Side-chain swaps in a minibinder against RimM

The target was the ribosome maturation factor RimM from Gammaproteobacteria: MSKDKQAAPGQPLVVGRITSVFGVKGWVKLYSHTDPMQGIFDYPNWWLKTASGWKSIELNQGRLQGRGLVAAVKGYNDRDLVKEICGMDVYIDASNLPDLDDGDYYWSQLEGLKVITKEGVLLGKVFQMMETGANDVLVVRACEGSFDREERLLPYVPDQYVLSVNLEQQEMVVDWDPEF

The starting design was a 94-residue minibinder: DDDEEKARLKRQLKRIGKEAQEILEAAGEDSVSDRRLYFMERFTKAMLRQVNRLEPRIDRISNRYFEEQLFLVKAFLRDVDAALKRLYARRRRR

Structure prediction before any mutation:
Amino acid sequence: MSKDKQAAPGQPLVVGRITSVFGVKGWVKLYSHTDPMQGIFDYPNWWLKTASGWKSIELNQGRLQGRGLVAAVKGYNDRDLVKEICGMDVYIDASNLPDLDDGDYYWSQLEGLKVITKEGVLLGKVFQMMETGANDVLVVRACEGSFDREERLLPYVPDQYVLSVNLEQQEMVVDWDPEF
Amino acid sequence: DDDEEKARLKRQLKRIGKEAQEILEAAGEDSVSDRRLYFMERFTKAMLRQVNRLEPRIDRISNRYFEEQLFLVKAFLRDVDAALKRLYARRRRR
Repeated sequence: MSKDKQAAPGQPLVVGRITSVFGVKGWVKLYSHTDPMQGIFDYPNWWLKTASGWKSIELNQGRLQGRGLVAAVKGYNDRDLVKEICGMDVYIDASNLPDLDDGDYYWSQLEGLKVITKEGVLLGKVFQMMETGANDVLVVRACEGSFDREERLLPYVPDQYVLSVNLEQQEMVVDWDPEF
Repeated sequence: DDDEEKARLKRQLKRIGKEAQEILEAAGEDSVSDRRLYFMERFTKAMLRQVNRLEPRIDRISNRYFEEQLFLVKAFLRDVDAALKRLYARRRRR
């Protein structure tokens, strides 16, 4: 018996976005959330969230083009077809990923979390992760109810500056002086 | 309490110094991407702002040790920022 085709990802994890058409032969430009950015090509089975539900697509080829990424998707071989998927986020099924150690998280899991000090002060939400080559850095932007309207750049160092992450409640607790 | 404030100031100066040193070491590695250099610059600028926020607190305690540490950390951050700018300038001239 052949295996039934999966109708949706078991655990959807956003890893990038199809941004625009590249050329006339059905290639697209990509924004990647992976590090290194070509790592998105290690996952050839992608999912798109469409208005009618999940759509599975399969990467045919991907490569670096200048400072960005381009890809060809199986079955999307002309410009008009690929326009239909431009603007869509690219997901993978995280249930197939290797287990991470306790306290390790993918960057897409951290983006959007409320950042609260151990004293209970809301600093904002994680807008973006920055890779500096040293510690990764949380870009925390103000949200409704935040202590102030300041953007903060916090080093992502578990157990030192980041005390806990609660994905169920979408909260991160930090040891951070709100005056900074 | 004055002792608690000194402890907090010492922690912040030590943290900033450590983070600045780590950025400088990363900037000295081969094959640093333009994107990483941009992020290093952003983080260094954020640390400079943090040091500027420490200055009035250190002025209030009027303690020579903290004044000297503030001066050293600030000078170091400016050296890191200048090093990053030189790396950007070389790449942008091509």

Two binder helices lay across a site that combined hydrophobic strand residues (Met130, Val137, Leu153 and Pro155), the loop from Glu131 to Asn135, and an acidic, aromatic tail running from Asp175 to Phe180. All structures and effects here were computed, and none was confirmed by experiment. Each trial was compared with the parent sequence, meaning the best design up to that point.

The first trial was A46S, in the second helix, where Ala46 rested against the target's Leu153. The swap was predicted to be deleterious, and the complex could not be modelled with confidence. A hydroxyl was probably a poor neighbour for that leucine.

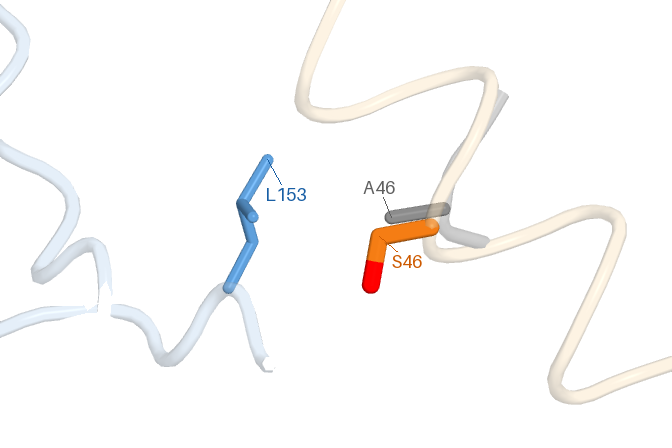
A46S beside target Leu153, overlaid on the parent's pose, with the old side chain gray, the new one orange and the target blue. In every panel, a dashed line is a polar contact in that particular model; only those that persist from model to model count as bonds in the text.

F43W/R57G changed two more positions on that helix. Phe43 sat on the target's Val137, Leu153 and Pro155, while Arg57 formed a salt bridge with its Asp177. Together the swaps were predicted to be strongly deleterious, leaving no reliable pose. The larger indole may have crowded the hydrophobic patch, or glycine may have cost both an ion pair and helix stability.

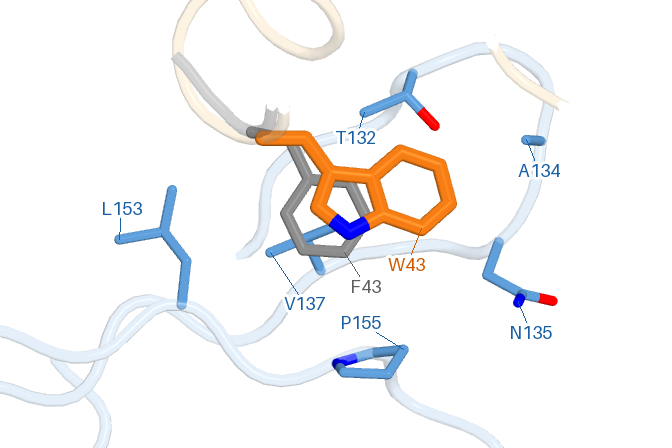
F43W overlaid on the parent's pose, near target Val137, Leu153 and Pro155.

In I23A/F39V, Ile23 of the first helix had touched the target's Thr132, and Phe39 of the second had covered its Met130 and Glu131. The prediction was strongly deleterious, with the binder's placement uncertain. Both swaps shrank hydrophobic side chains, plausibly leaving this end of the site underpacked.

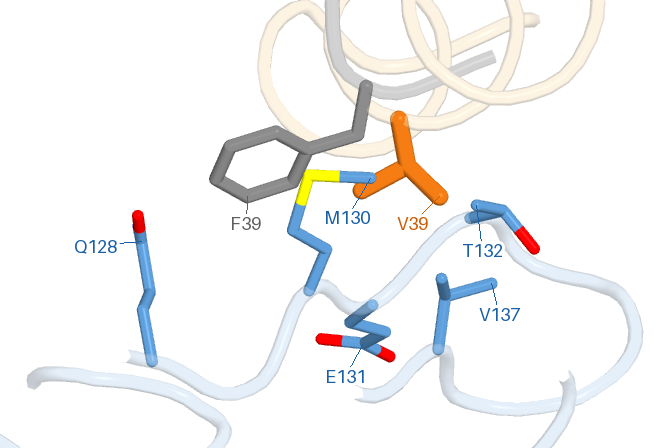
F39V overlaid on the parent's pose, near target Met130, Glu131 and Thr132.

Next came R36Q/Q50I. Arg36 lay along target residues Glu131 to Gly133, pairing with the glutamate, and Gln50 leaned on the target's Phe180. This pair was predicted to be beneficial and became the parent sequence. Gln36 kept only the Thr132 contact, whereas Ile50 reached the target's Trp176 as well as Phe180. Elsewhere, binder Glu19, Ala26 and Phe39 gained packing on Tyr161, Ala134 and Thr132 respectively, while binder Ile23 and Arg53 lost theirs on Thr132 and Phe180. Isoleucine likely suited the two aromatic rings better than an amide, although neither swap was tried alone.

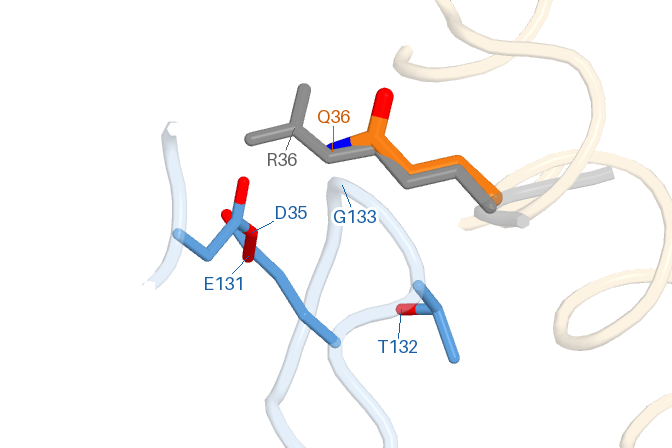
R36Q beside target Glu131, Thr132 and Gly133.

R11K/E19K/L54Y involved both helices. Arg11 stood near the target's like-charged Lys118, Glu19 hydrogen-bonded to its Asn135 and Tyr161 while packing on Pro155 and Tyr161, and Leu54 touched its Phe180. A strongly deleterious effect was predicted, and no dependable pose emerged. Lysine cannot accept hydrogen bonds as glutamate does, which made position 19 a reasonable suspect among the three.

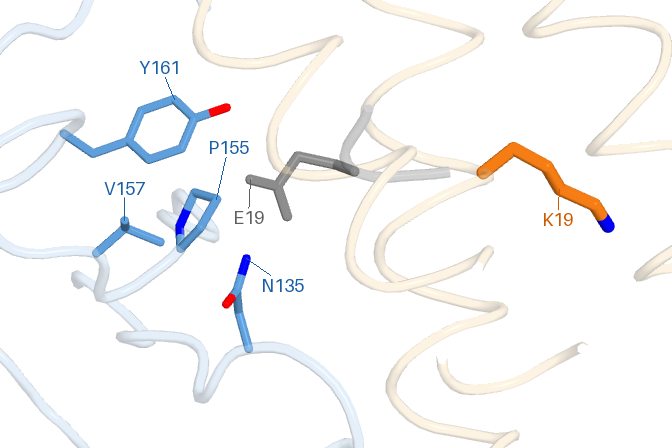
E19K overlaid on the parent's pose, near target Asn135, Pro155 and Tyr161.

F39Y added a hydroxyl to the ring that now lay over the target's Met130, Glu131 and Thr132. It was predicted to be beneficial and was carried forward. Tyr39 packed on the same three residues, so the contacts did not explain the gain. A ring with a polar tip may simply have suited this partly polar surface.

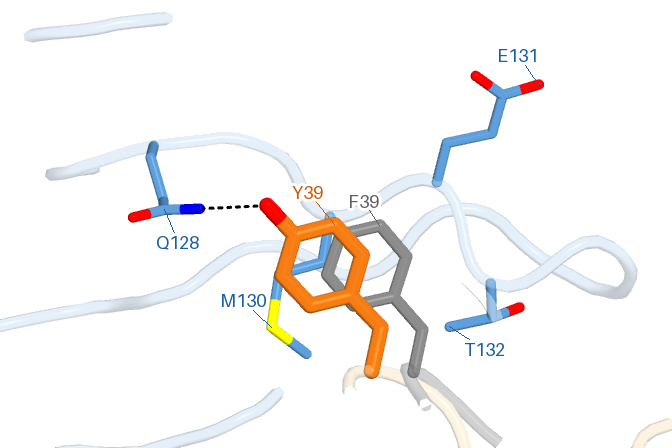
F39Y with target Gln128, Met130, Glu131 and Thr132.

R15Y/S33V/Y39D replaced that tyrosine, along with Ser33, a loop residue with no consistent target contact, and Arg15. The arginine had packed on the target's Tyr161, hydrogen-bonded to its Gln160 backbone and paired with its Asp175. The combination was predicted to be highly deleterious and could not be placed reliably. It removed an ion pair and exchanged a ring for a carboxylate near the target's Glu131, either of which could have been costly.

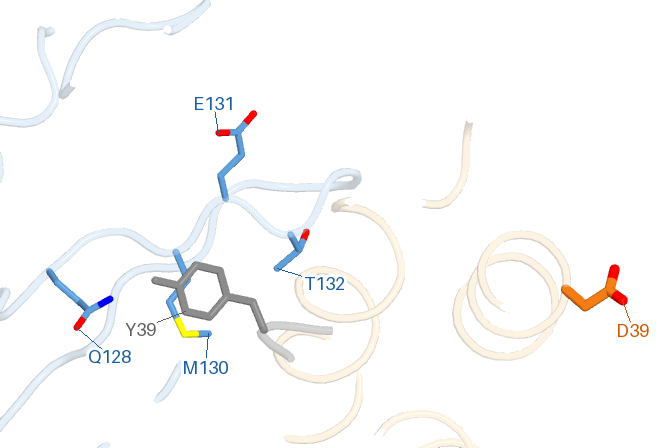
Y39D overlaid on the parent's pose, near target Met130, Glu131 and Thr132.

In R35N/Q36A/R53E, Arg35 had no regular partner on RimM, Gln36 touched its Thr132, and Arg53 engaged its Glu150 by a salt bridge and its Glu179 by a backbone hydrogen bond. Here the prediction was strongly deleterious, with an uncertain pose. Placing a negative charge near two target glutamates probably contributed, though the other swaps may have too.

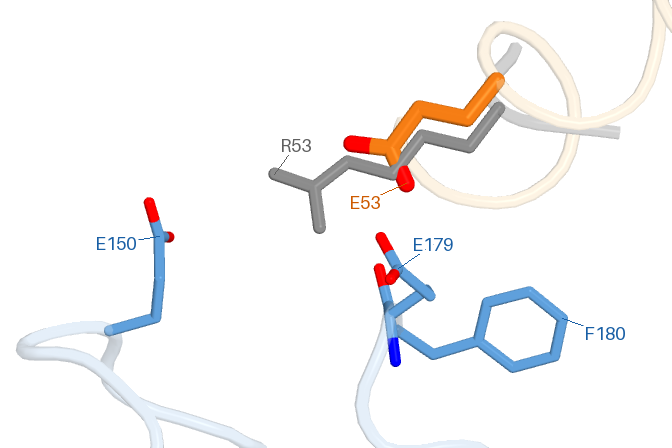
R53E overlaid on the parent's pose, near target Glu150, Glu179 and Phe180.

R15S/R42G/L54M altered Arg15, with its links to the target's Gln160, Tyr161 and Asp175, and Leu54, on the target's Phe180. It also removed Arg42, which packed on the target's Met130 and paired with its Glu151 despite the nearby Arg141. The set was predicted to be severely deleterious, and gave no trustworthy complex. Losing two arginines that supplied both packing and ion pairs seemed the likeliest cause, with a mid-helix glycine adding to it.

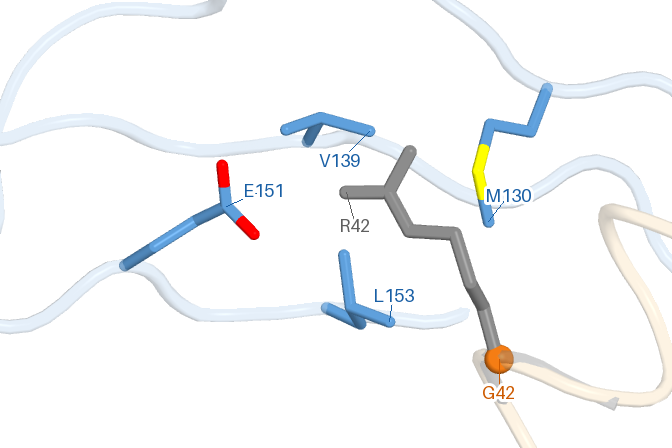
R42G overlaid on the parent's pose, near target Met130, Val139, Glu151 and Leu153.

Y39R changed only the tyrosine over the target's Met130, Glu131 and Thr132. On its own, this swap was predicted to be strongly deleterious. Arg39 still packed on Met130 and Thr132 and hydrogen-bonded to the Glu131 backbone, but formed no salt bridge. Binder Arg15 also gained a hydrogen bond to the target's Asp175 backbone, and binder Met40 a contact with Gly133. These additions evidently did not replace the flat ring, a reading consistent with the valine and aspartate variants.

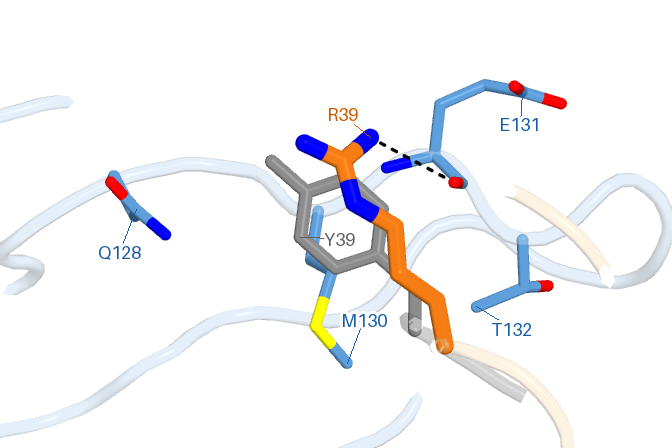
Y39R beside target Met130, Glu131 and Thr132.

Q12S/R42W shortened Gln12, which touched the target's Phe180, and put a bulky ring in place of Arg42, the partner of its Met130 and Glu151. The predicted effect was strongly deleterious, without a settled pose. Like glycine, tryptophan could not pair with Glu151, but lost packing at position 12 might also have mattered.

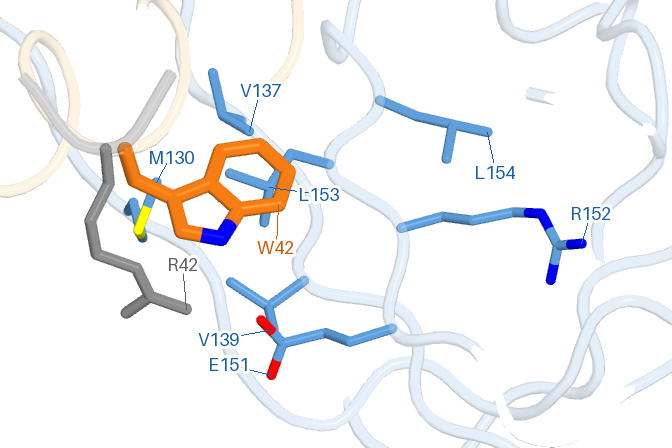
R42W overlaid on the parent's pose, near target Met130, Val139, Glu151 and Leu153.

D34Y/R53N combined a swap at Asp34, which had no steady contact with RimM, with one at Arg53, which reached its Glu150 and Glu179. These changes were predicted to be highly deleterious. Tyr34 found no lasting partner, and Asn53 only grazed Glu179. Asparagine was probably too short and lacked the charge for this acidic region, though an indirect effect of Tyr34 remained possible.

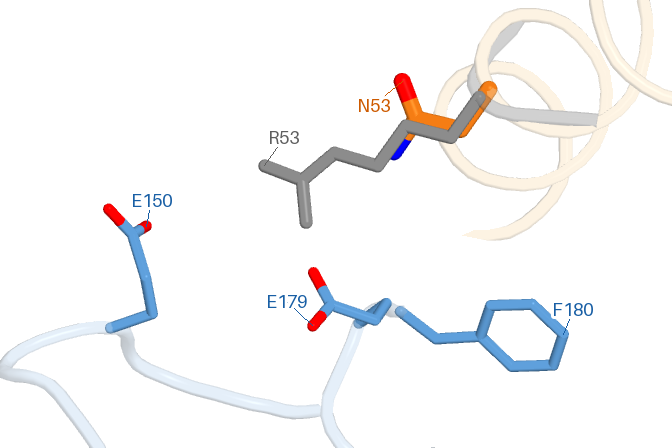
R53N with target Glu150, Glu179 and Phe180.

In E22Q/V32W, Glu22 had hydrogen-bonded to the target's Asn135, while Val32 sat in a binder loop with no consistent target contact. The pair was predicted to be strongly deleterious, and its placement was unreliable. The contacts offered little explanation, since glutamine can also form hydrogen bonds. Tryptophan may have disturbed the loop between the helices.

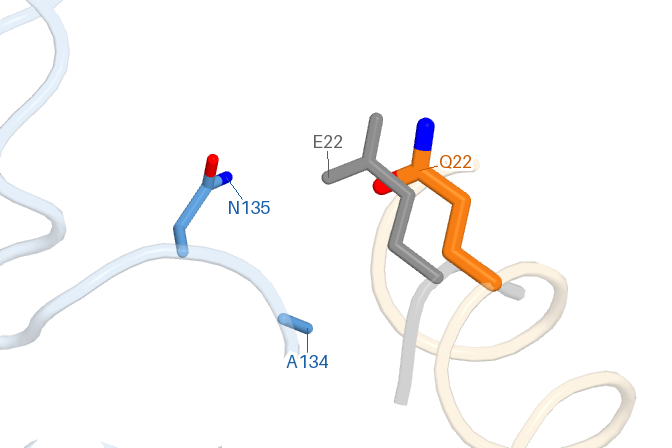
E22Q overlaid on the parent's pose, near target Ala134 and Asn135.

S33T/R53K made conservative changes at Ser33, off the interface, and at Arg53, with its Glu150 salt bridge and Glu179 backbone bond to the target. The result was predicted to be beneficial, and it became the parent sequence. Thr33 made no steady contact, and Lys53 kept the backbone bond without the salt bridge. Lost pairing does not explain a gain, but alongside the glutamate and asparagine variants, this suggested that a long, positive side chain mattered more than Glu150 itself.

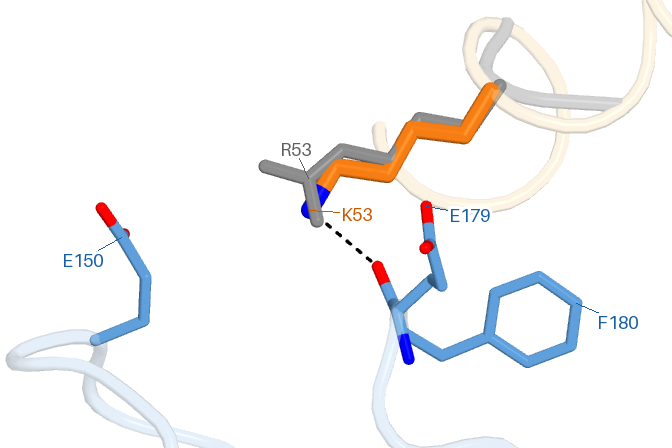
R53K with target Glu150, Glu179 and Phe180.

D3E/E22L/R57H changed Asp3, which had no regular target contact, Glu22, bonded to the target's Asn135, and Arg57, paired with its Asp177. A beneficial effect was predicted, and all three swaps were kept. Glu3 stayed off the interface, Leu22 only brushed Ala134 and Asn135, and His57 packed against and hydrogen-bonded to the target's Glu179. Binder Arg8 now paired with Asp177 and Glu179 and packed on Phe180, while binder Arg15 lost its bond to the Gln160 backbone. Fuller engagement of the tail may explain the gain, which could not be assigned to one swap.

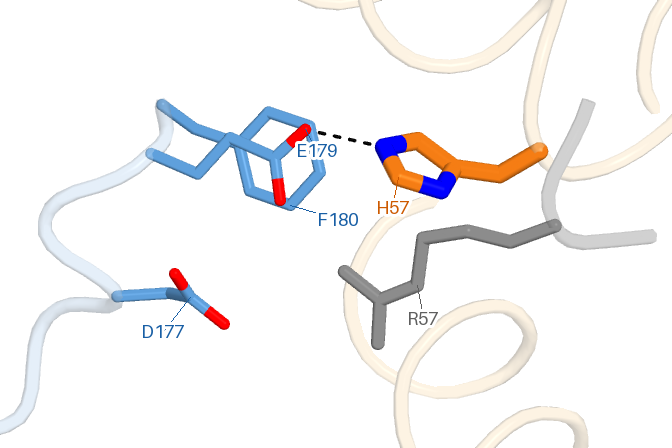
R57H beside target Asp177, Glu179 and Phe180.

That variant was the best overall. Carrying D3E/E22L/S33T/R36Q/F39Y/Q50I/R53K/R57H, it was predicted to be far better than the start, with a confidently modelled interface: DDEEEKARLKRQLKRIGKEAQLILEAAGEDSVTDRQLYYMERFTKAMLRIVNKLEPHIDRISNRYFEEQLFLVKAFLRDVDAALKRLYARRRRR

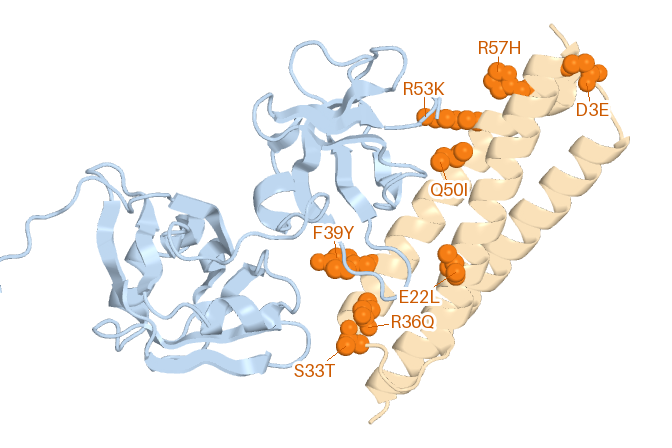
The final complex, with RimM pale blue, the binder pale orange and the side chains that differ from the start as orange spheres.

The predictions favored a hydrophobic centre, with binder Phe43 on the target's Val137, Leu153 and Pro155, and a small nonpolar Ala46 on Leu153. Binder position 39 did best with an aromatic ring, preferably tyrosine, over the target's Met130 to Thr132. At the other end, binder Ile50 and Leu54 covered the target's Phe180, with Ile50 also reaching Trp176.

Around that centre, the favored design placed binder Arg8, Arg11 and Arg15 against the acidic tail, Arg42 against the target's Glu151, Lys53 and His57 near the tail's end, and Glu19 where it could bond to the target's Asn135 and Tyr161. Not every polar contact was needed, as those of the original binder residues 22 and 36 and the Glu150 salt bridge were all lost in improved designs. The clearest things to avoid were serine at binder position 46 and arginine at 39. On the weaker evidence of combined swaps, the predictions also disfavored small or acidic residues at 39, short or acidic ones at 53, tryptophan at 43, and replacing Arg15, Glu19 or Arg42.